The target was the addiction module toxin RelE from an unclassified Bacteroides.

Target sequence, possibly a single domain of the protein: MIRRIIFHKHHFLEFYQNLDSEVQEKIEYVFYIIRNSEIIPSKFFKSLEGAEGLYEIRIQFSNNIFRIFCFFDEDHIVILLHGLQKKSQKLLKKEIIKAAYLRQEYYREKGIKKS

Starting nanobody binder, numbered sequentially along the chain: QVQLQESGGGLVQAGGSLTLSCAVSGLTSNKYFIGWFRQAPGKEREFVAAIFLGLSVTYYTDSVKGRFTISRDNAKNTVFLQMNSLKPEDTAVYYCAATNPSKTTRQDRPEDYDYWGQGTQVTVSS

Backbone model:
Amino acid sequence: MIRRIIFHKHHFLEFYQNLDSEVQEKIEYVFYIIRNSEIIPSKFFKSLEGAEGLYEIRIQFSNNIFRIFCFFDEDHIVILLHGLQKKSQKLLKKEIIKAAYLRQEYYREKGIKKS
Amino acid sequence: QVQLQESGGGLVQAGGSLTLSCAVSGLTSNKYFIGWFRQAPGKEREFVAAIFLGLSVTYYTDSVKGRFTISRDNAKNTVFLQMNSLKPEDTAVYYCAATNPSKTTRQDRPEDYDYWGQGTQVTVSS
Repeated sequence: MIRRIIFHKHHFLEFYQNLDSEVQEKIEYVFYIIRNSEIIPSKFFKSLEGAEGLYEIRIQFSNNIFRIFCFFDEDHIVILLHGLQKKSQKLLKKEIIKAAYLRQEYYREKGIKKS
Repeated sequence: QVQLQESGGGLVQAGGSLTLSCAVSGLTSNKYFIGWFRQAPGKEREFVAAIFLGLSVTYYTDSVKGRFTISRDNAKNTVFLQMNSLKPEDTAVYYCAATNPSKTTRQDRPEDYDYWGQGTQVTVSS
């Protein structure tokens, strides 16, 4: 294992728990690759255009692509939120704005905690 | 019914290492947090580390980051706590616990865990 994955709050976990088991297994596989691969294949992991430091984990299932918004904090990948790729550009921008807000919330909370 | 059994506790010198095991049975899915908590005499139980089984997402309290590692062995339904660079302040009874989280569940709160083991003593001498 060369990367750790953590959740920021329960946004993604609530989404994940309501998915069909086949989709859950696909997400588990992609997370395994991200934790263990020296280079993450770009089909699973891409930087977000226009959103510095934000990334998406991409999960293909059926005719949908699930996107999981995240960022790096040292050796951790912090999972923020999910979204679907087949949304309009307006909805995609809204999801990215929400993900950026959640990242700021993460850093605000981290700055309060003692190390 | 979910049952947890800790093992691997003992006496160790400061700077040493110890691996705790939590044997877990009765889980209905992989949608559980398994957490390690510890309690020193006269203190409340405090959070040490947790793992969400389905995704192997891990959490640590600040005082153990970089020294402790939580992991799992899917083949044996066992969760491990590898403890390195042990200090006298790590001395406590260590408990593993499980919960199927809801919207309000926090992985670092003992009151949010439904199932508990009986504990294993870890003593770190100087």

All structures and binding outcomes here are computed predictions, and none was measured in an experiment.

## Trial 1: position 57

The first replacement was valine 57 to alanine in the binder's CDR2, where the valine lay against the target's strand residues Ile5, Ile6 and Phe7. Predicted affinity increased over the starting design, and this variant became the reference, the running best on which further trials were built.

Ala57 kept contact with Phe7, and the binder's Thr58 gained a hydrogen bond to the backbone of target Ile5. The smaller side chain probably let CDR2 settle closer to the strand.

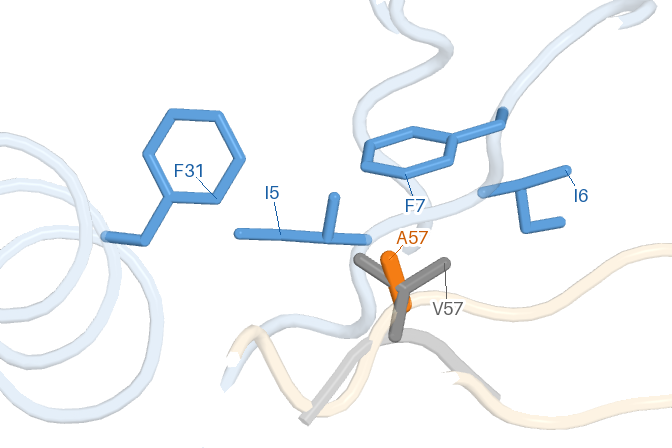
Valine 57 (old, gray) to alanine (new, orange), with target Ile5, Ile6, Phe7 and Phe31 in blue. Here and below, any dashes link polar atoms that lie close in one sampled model; the discussion ignores those that don't recur across predictions.

## Trial 2: positions 57 and 106

Alanine 57 to tyrosine was paired with arginine 106 to serine in CDR3. The alanine had touched target Phe7, and the arginine target His10. Predicted affinity decreased sharply, and the reference stayed.

The variant could not be placed reliably on the target. A tyrosine may have crowded the strand, but losing the arginine could also have been responsible.

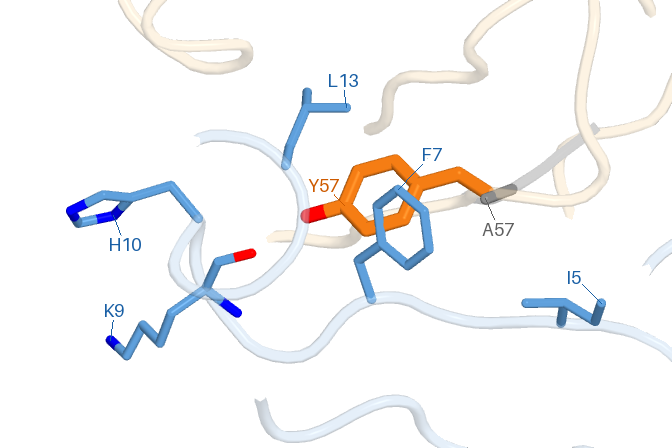
Alanine 57 to tyrosine, overlaid on the reference pose near target Ile5, Phe7 and His10.

## Trial 3: position 52

In CDR2, phenylalanine 52 to glutamate changed a ring that rested on the target's helix residues Leu13 and Tyr16. The result was a decrease in predicted affinity, so phenylalanine was retained.

Glu52 only grazed Tyr16. The binder's Lys31 gained a hydrogen bond to target Gln24, while its Thr105 lost touch with target Glu14. A negative charge probably suited this largely nonpolar patch poorly.

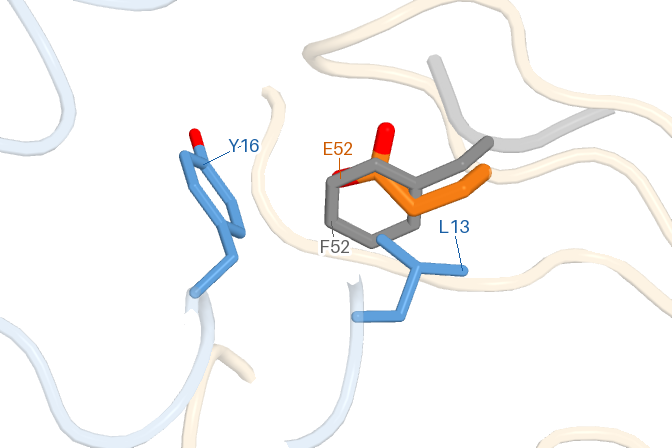
Phenylalanine 52 to glutamate, with target Leu13 and Tyr16.

## Trial 4: position 31

Lysine 31 to aspartate altered a CDR1 residue that formed a salt bridge with target Glu28. Predicted affinity decreased steeply, and the replacement was dropped.

No dependable binding pose emerged. Reversing the charge likely turned attraction to Glu28 into repulsion.

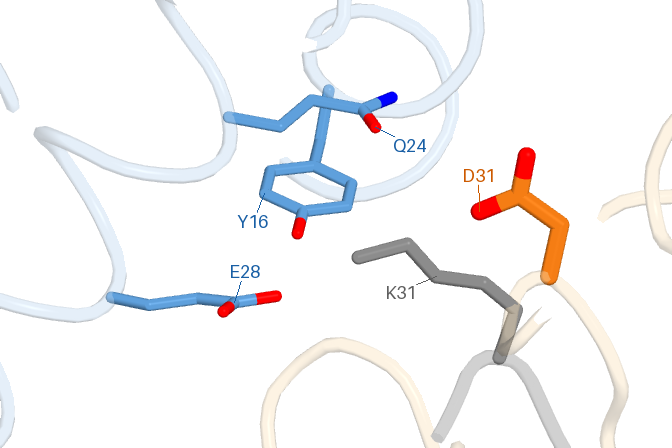
Lysine 31 to aspartate, with target Tyr16, Gln24 and Glu28.

## Trial 5: position 55

The binder's CDR2 leucine sat among target Phe7, Tyr16, Ile27, Glu28 and Phe31, and this trial changed leucine 55 to lysine. A large decrease in predicted affinity followed, leaving the reference in place.

The modelled arrangement of the complex was uncertain. Despite the nearby Glu28, the pocket was mostly hydrophobic, and burying a charge there was probably costly.

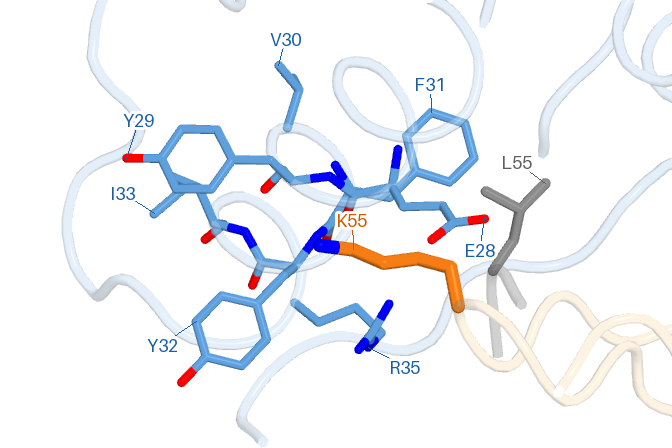
Leucine 55 to lysine, overlaid on the reference pose near target Glu28, Phe31 and Arg35.

## Trial 6: positions 54 and 55

Glycine 54 to tyrosine and leucine 55 to tyrosine were made together. The glycine had brushed target Glu28, beside the leucine in its hydrophobic pocket. Predicted affinity decreased greatly, and neither was kept.

Again there was no trustworthy pose. The rings may have been too bulky, or the loop may have needed glycine's flexibility; the pairing left this open.

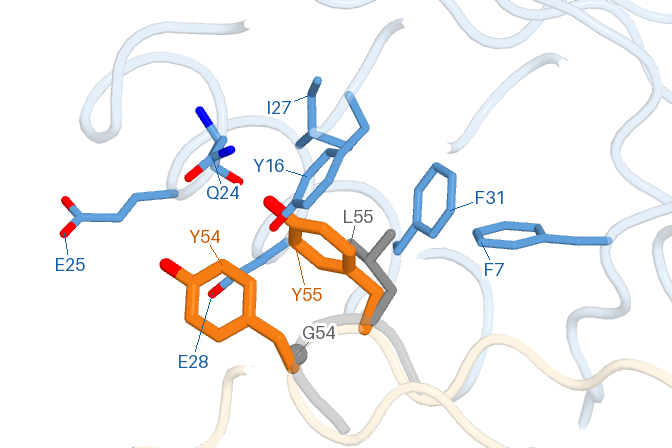
Glycine 54 and leucine 55 to tyrosine, overlaid on the reference pose near target Phe7, Tyr16, Glu28 and Phe31.

## Trial 7: position 59

Tyrosine 59 to tryptophan enlarged a CDR2 ring that contacted target Phe7 and Lys9. Predicted affinity was essentially unchanged, and the reference kept its tyrosine.

Trp59 lay against Phe7 and Leu13 and hydrogen-bonded to the backbone of Lys9. The site apparently had room for a larger aromatic without rewarding it.

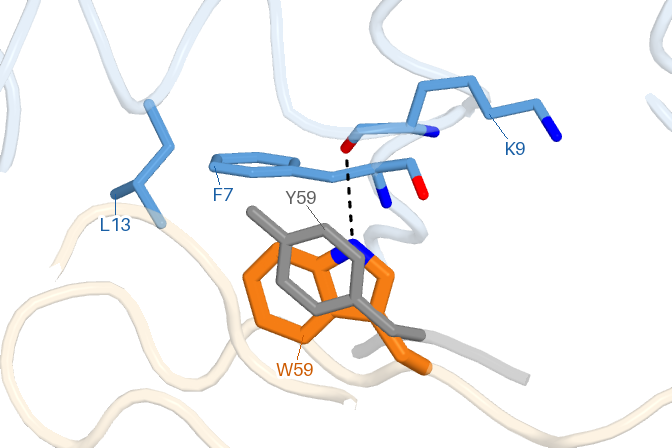
Tyrosine 59 to tryptophan, with target Phe7, Lys9 and Leu13.

## Trial 8: position 58

Next came threonine 58 to isoleucine in CDR2. The threonine's backbone paired with that of target Ile5 and Phe7, and its side chain also hydrogen-bonded to the Ile5 backbone. Predicted affinity held about level, so threonine remained.

Ile58 preserved the backbone pairing and traded the side-chain bond for contact with target Arg4, perhaps an even exchange. Both residues are beta-branched, which suits a strand.

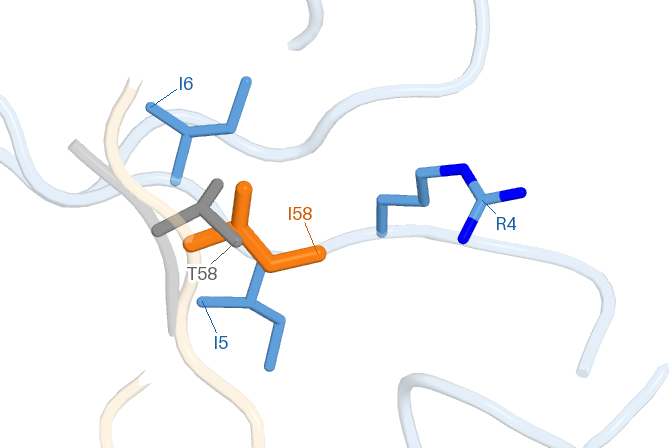
Threonine 58 to isoleucine, with target Arg4, Ile5 and Ile6.

## Trial 9: position 52

Phenylalanine 52 to tryptophan revisited the binder ring lying on target Leu13 and Tyr16. Predicted affinity decreased, and the variant was set aside.

Trp52 reached the same residues. As with glutamate, the binder's Lys31 gained a bond to target Gln24 and its Thr105 lost target Glu14. The larger ring may have shifted the binder unfavorably.

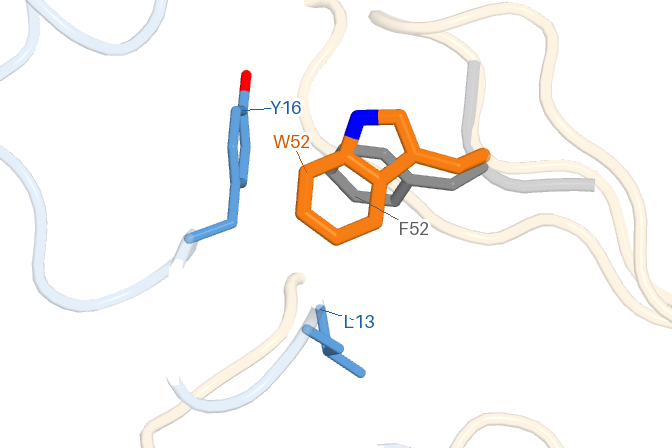
Phenylalanine 52 to tryptophan, with target Leu13 and Tyr16.

## Trial 10: positions 31 and 105

This trial combined lysine 31 to aspartate with threonine 105 to proline in CDR3. The lysine had been salt-bridged to target Glu28, and the threonine had touched target Glu14. The decrease in predicted affinity was large, and both were discarded.

The pose could not be determined reliably. Asp31 had done the same alone, so the proline's effect remained unknown.

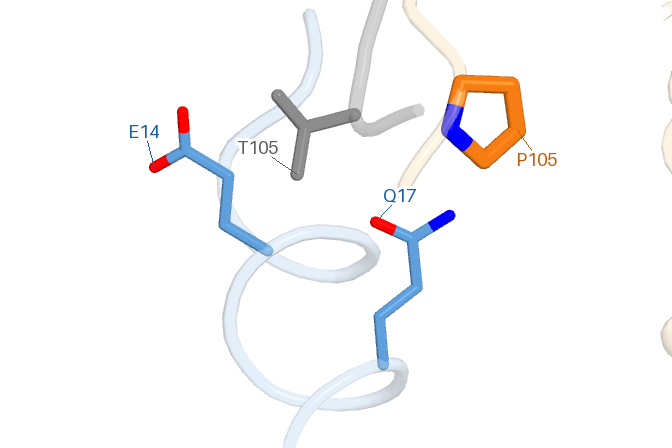
Threonine 105 to proline, overlaid on the reference pose near target Glu14 and Gln17.

## Trial 11: positions 56 and 107

Serine 56 to aspartate in CDR2 accompanied glutamine 107 to leucine in CDR3. The serine had rested against target Arg35, while the glutamine had only skimmed target Lys9 and His10. Predicted affinity increased, and both joined Ala57 in the new reference.

Asp56 formed a salt bridge with Arg35, and Leu107 settled against target Leu13. Charge pairing and added hydrophobic contact were both plausible contributors, but neither was tested alone.

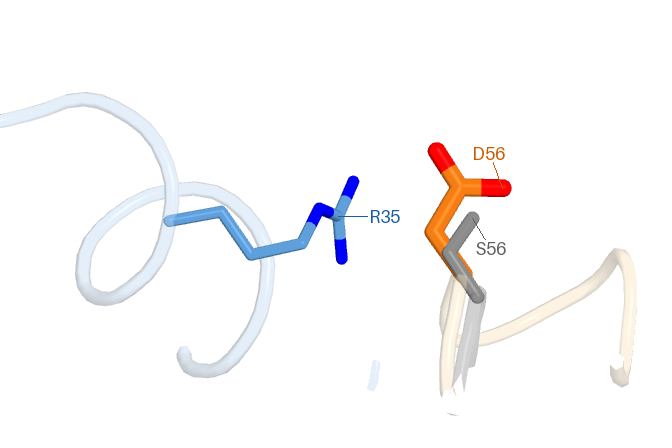
Serine 56 to aspartate, with target Arg35.

## Trial 12: positions 59 and 105

The binder's tyrosine 59 to phenylalanine was tried with threonine 105 to asparagine. The tyrosine had contacted target Phe7, and the threonine target Leu13 and Glu14. Predicted affinity decreased substantially, so the reference stood.

Phe59 touched Phe7 and Lys9, and Asn105 kept Glu14 but lost Leu13. The binder's Asn30 also lost its hydrogen bond to target Glu28. These losses may have mattered, though neither replacement could be singled out.

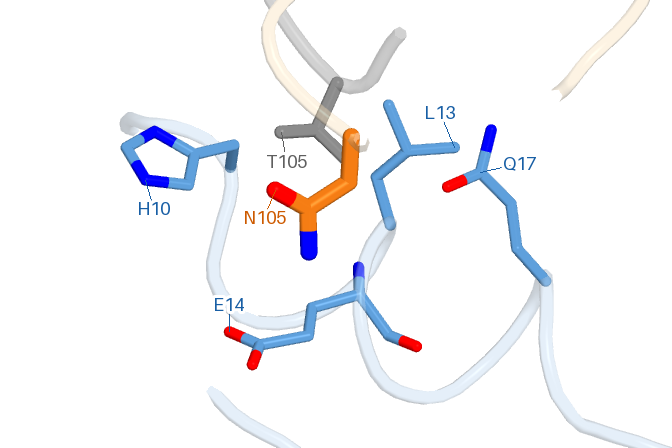
Threonine 105 to asparagine, with target His10, Leu13, Glu14 and Gln17.

## Trial 13: positions 33 and 56

Phenylalanine 33 to tyrosine in CDR1 came with aspartate 56 to asparagine. The phenylalanine had leaned on target Leu13, and the aspartate had been salt-bridged to target Arg35. The pair brought a steep decrease in predicted affinity and was not adopted.

Tyr33 kept Leu13 and added a hydrogen bond to target Gln17, while the binder's Pro101 lost its backbone bond to Gln17 and its Asp62 met target Glu109. Asn56 still touched Arg35, without the salt bridge. Losing that charge pair was a plausible cause, but Tyr33 could have contributed.

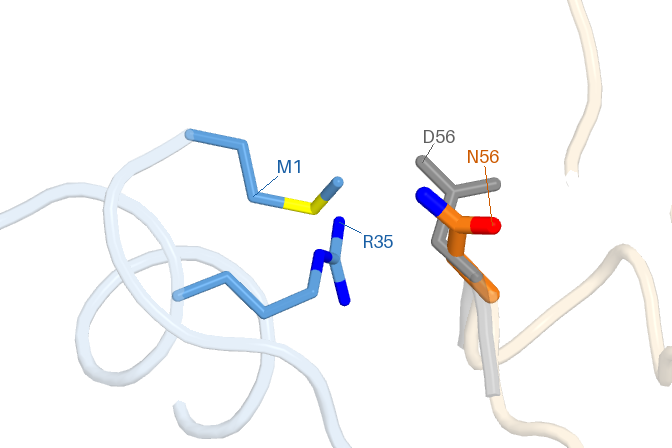
Aspartate 56 to asparagine, with target Met1 and Arg35.

## Trial 14: position 52

Phenylalanine 52 to histidine changed the binder ring that now contacted target Phe7 and Tyr16. An increase in predicted affinity made this the reference.

His52 made only light contact with Phe7, Tyr16 and Glu28, while the binder's Thr105 gained contact with target Gln17. These contacts did not clearly explain the gain. Given the glutamate and tryptophan results in an earlier reference, the site may have preferred a compact ring without negative charge.

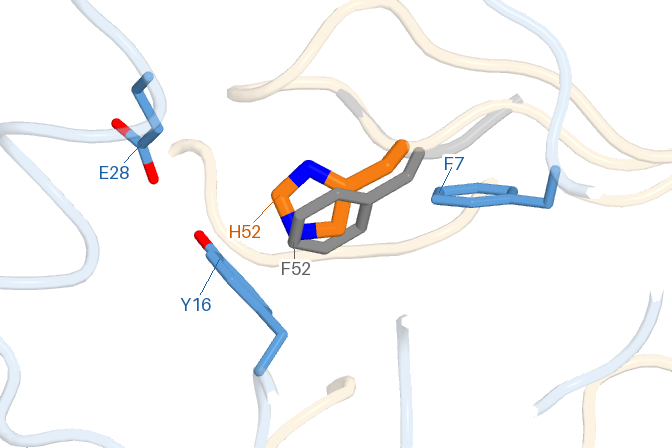
Phenylalanine 52 to histidine, with target Phe7, Tyr16 and Glu28.

## Trial 15: position 101

In CDR3, proline 101 to serine replaced a residue whose backbone hydrogen-bonded to target Gln17. Predicted affinity increased, and the serine was carried forward.

Ser101 only brushed Gln17. The binder's His52 settled against target Phe7, while its Phe33 lost Phe7 and its Leu55 lost target Ile27. Removing proline's constraint may have let the loop adjust, but the contacts offered no clear explanation.

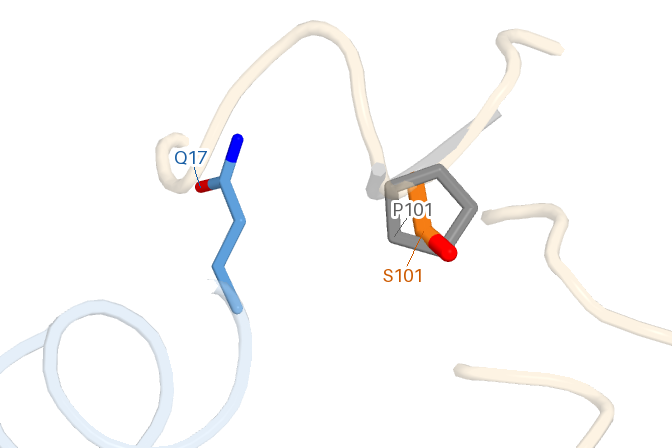
Proline 101 to serine, with target Gln17.

## Trial 16: position 58

Threonine 58 to lysine altered the binder residue paired with the backbone of target Ile5 and Phe7. Predicted affinity decreased sharply, and threonine was kept.

Lys58 retained the pairing but lost the side-chain bond to Ile5. Isoleucine had lost that bond without penalty, so likelier causes were a positive charge near target Arg4 or the loss of beta-branching.

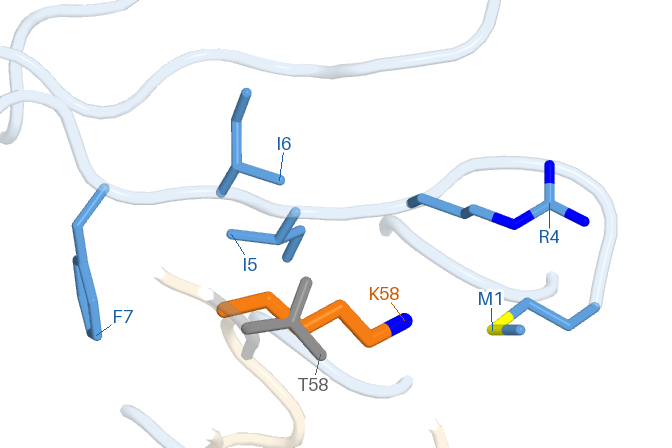
Threonine 58 to lysine, with target Arg4, Ile5, Ile6 and Phe7.

## Final design and the target's preferences

The best design came from trial 15 and carried His52, Asp56, Ala57, Ser101 and Leu107. Its predicted affinity was far higher than at the start, and its interface was modelled with confidence.

Final sequence: QVQLQESGGGLVQAGGSLTLSCAVSGLTSNKYFIGWFRQAPGKEREFVAAIHLGLDATYYTDSVKGRFTISRDNAKNTVFLQMNSLKPEDTAVYYCAATNSSKTTRLDRPEDYDYWGQGTQVTVSS

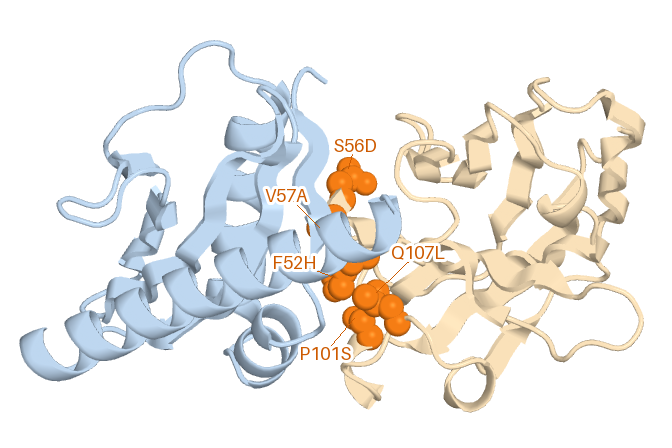
The final complex, with the target pale blue, the binder pale orange and side chains differing from the start as orange spheres.

The predictions favored a CDR2 lying close along the target's Ile5 to Phe7 strand, with a small residue at binder position 57 and an uncharged, beta-branched one at 58. They favored leucine at 55, in the pocket formed by target Phe7, Phe12, Tyr16 and Phe31, a compact histidine at 52, and tyrosine or tryptophan at 59.

Around this core, they favored complementary charges: binder Lys31 opposite target Glu28 and, less certainly, Asp56 opposite target Arg35. The final model also paired framework Asp62 with target Lys113, which no trial tested directly. In CDR3, serine was preferred to proline at 101, while Thr105, Arg106 and Leu107 covered the target's His10 to Gln17 stretch, though their individual contributions were never isolated.

The predictions argued against a negative charge at binder position 31, lysine at 55 or 58, and glutamate or tryptophan at 52. Bulky rings at 54, 55 and 57 also looked risky, although they were tried only in combinations.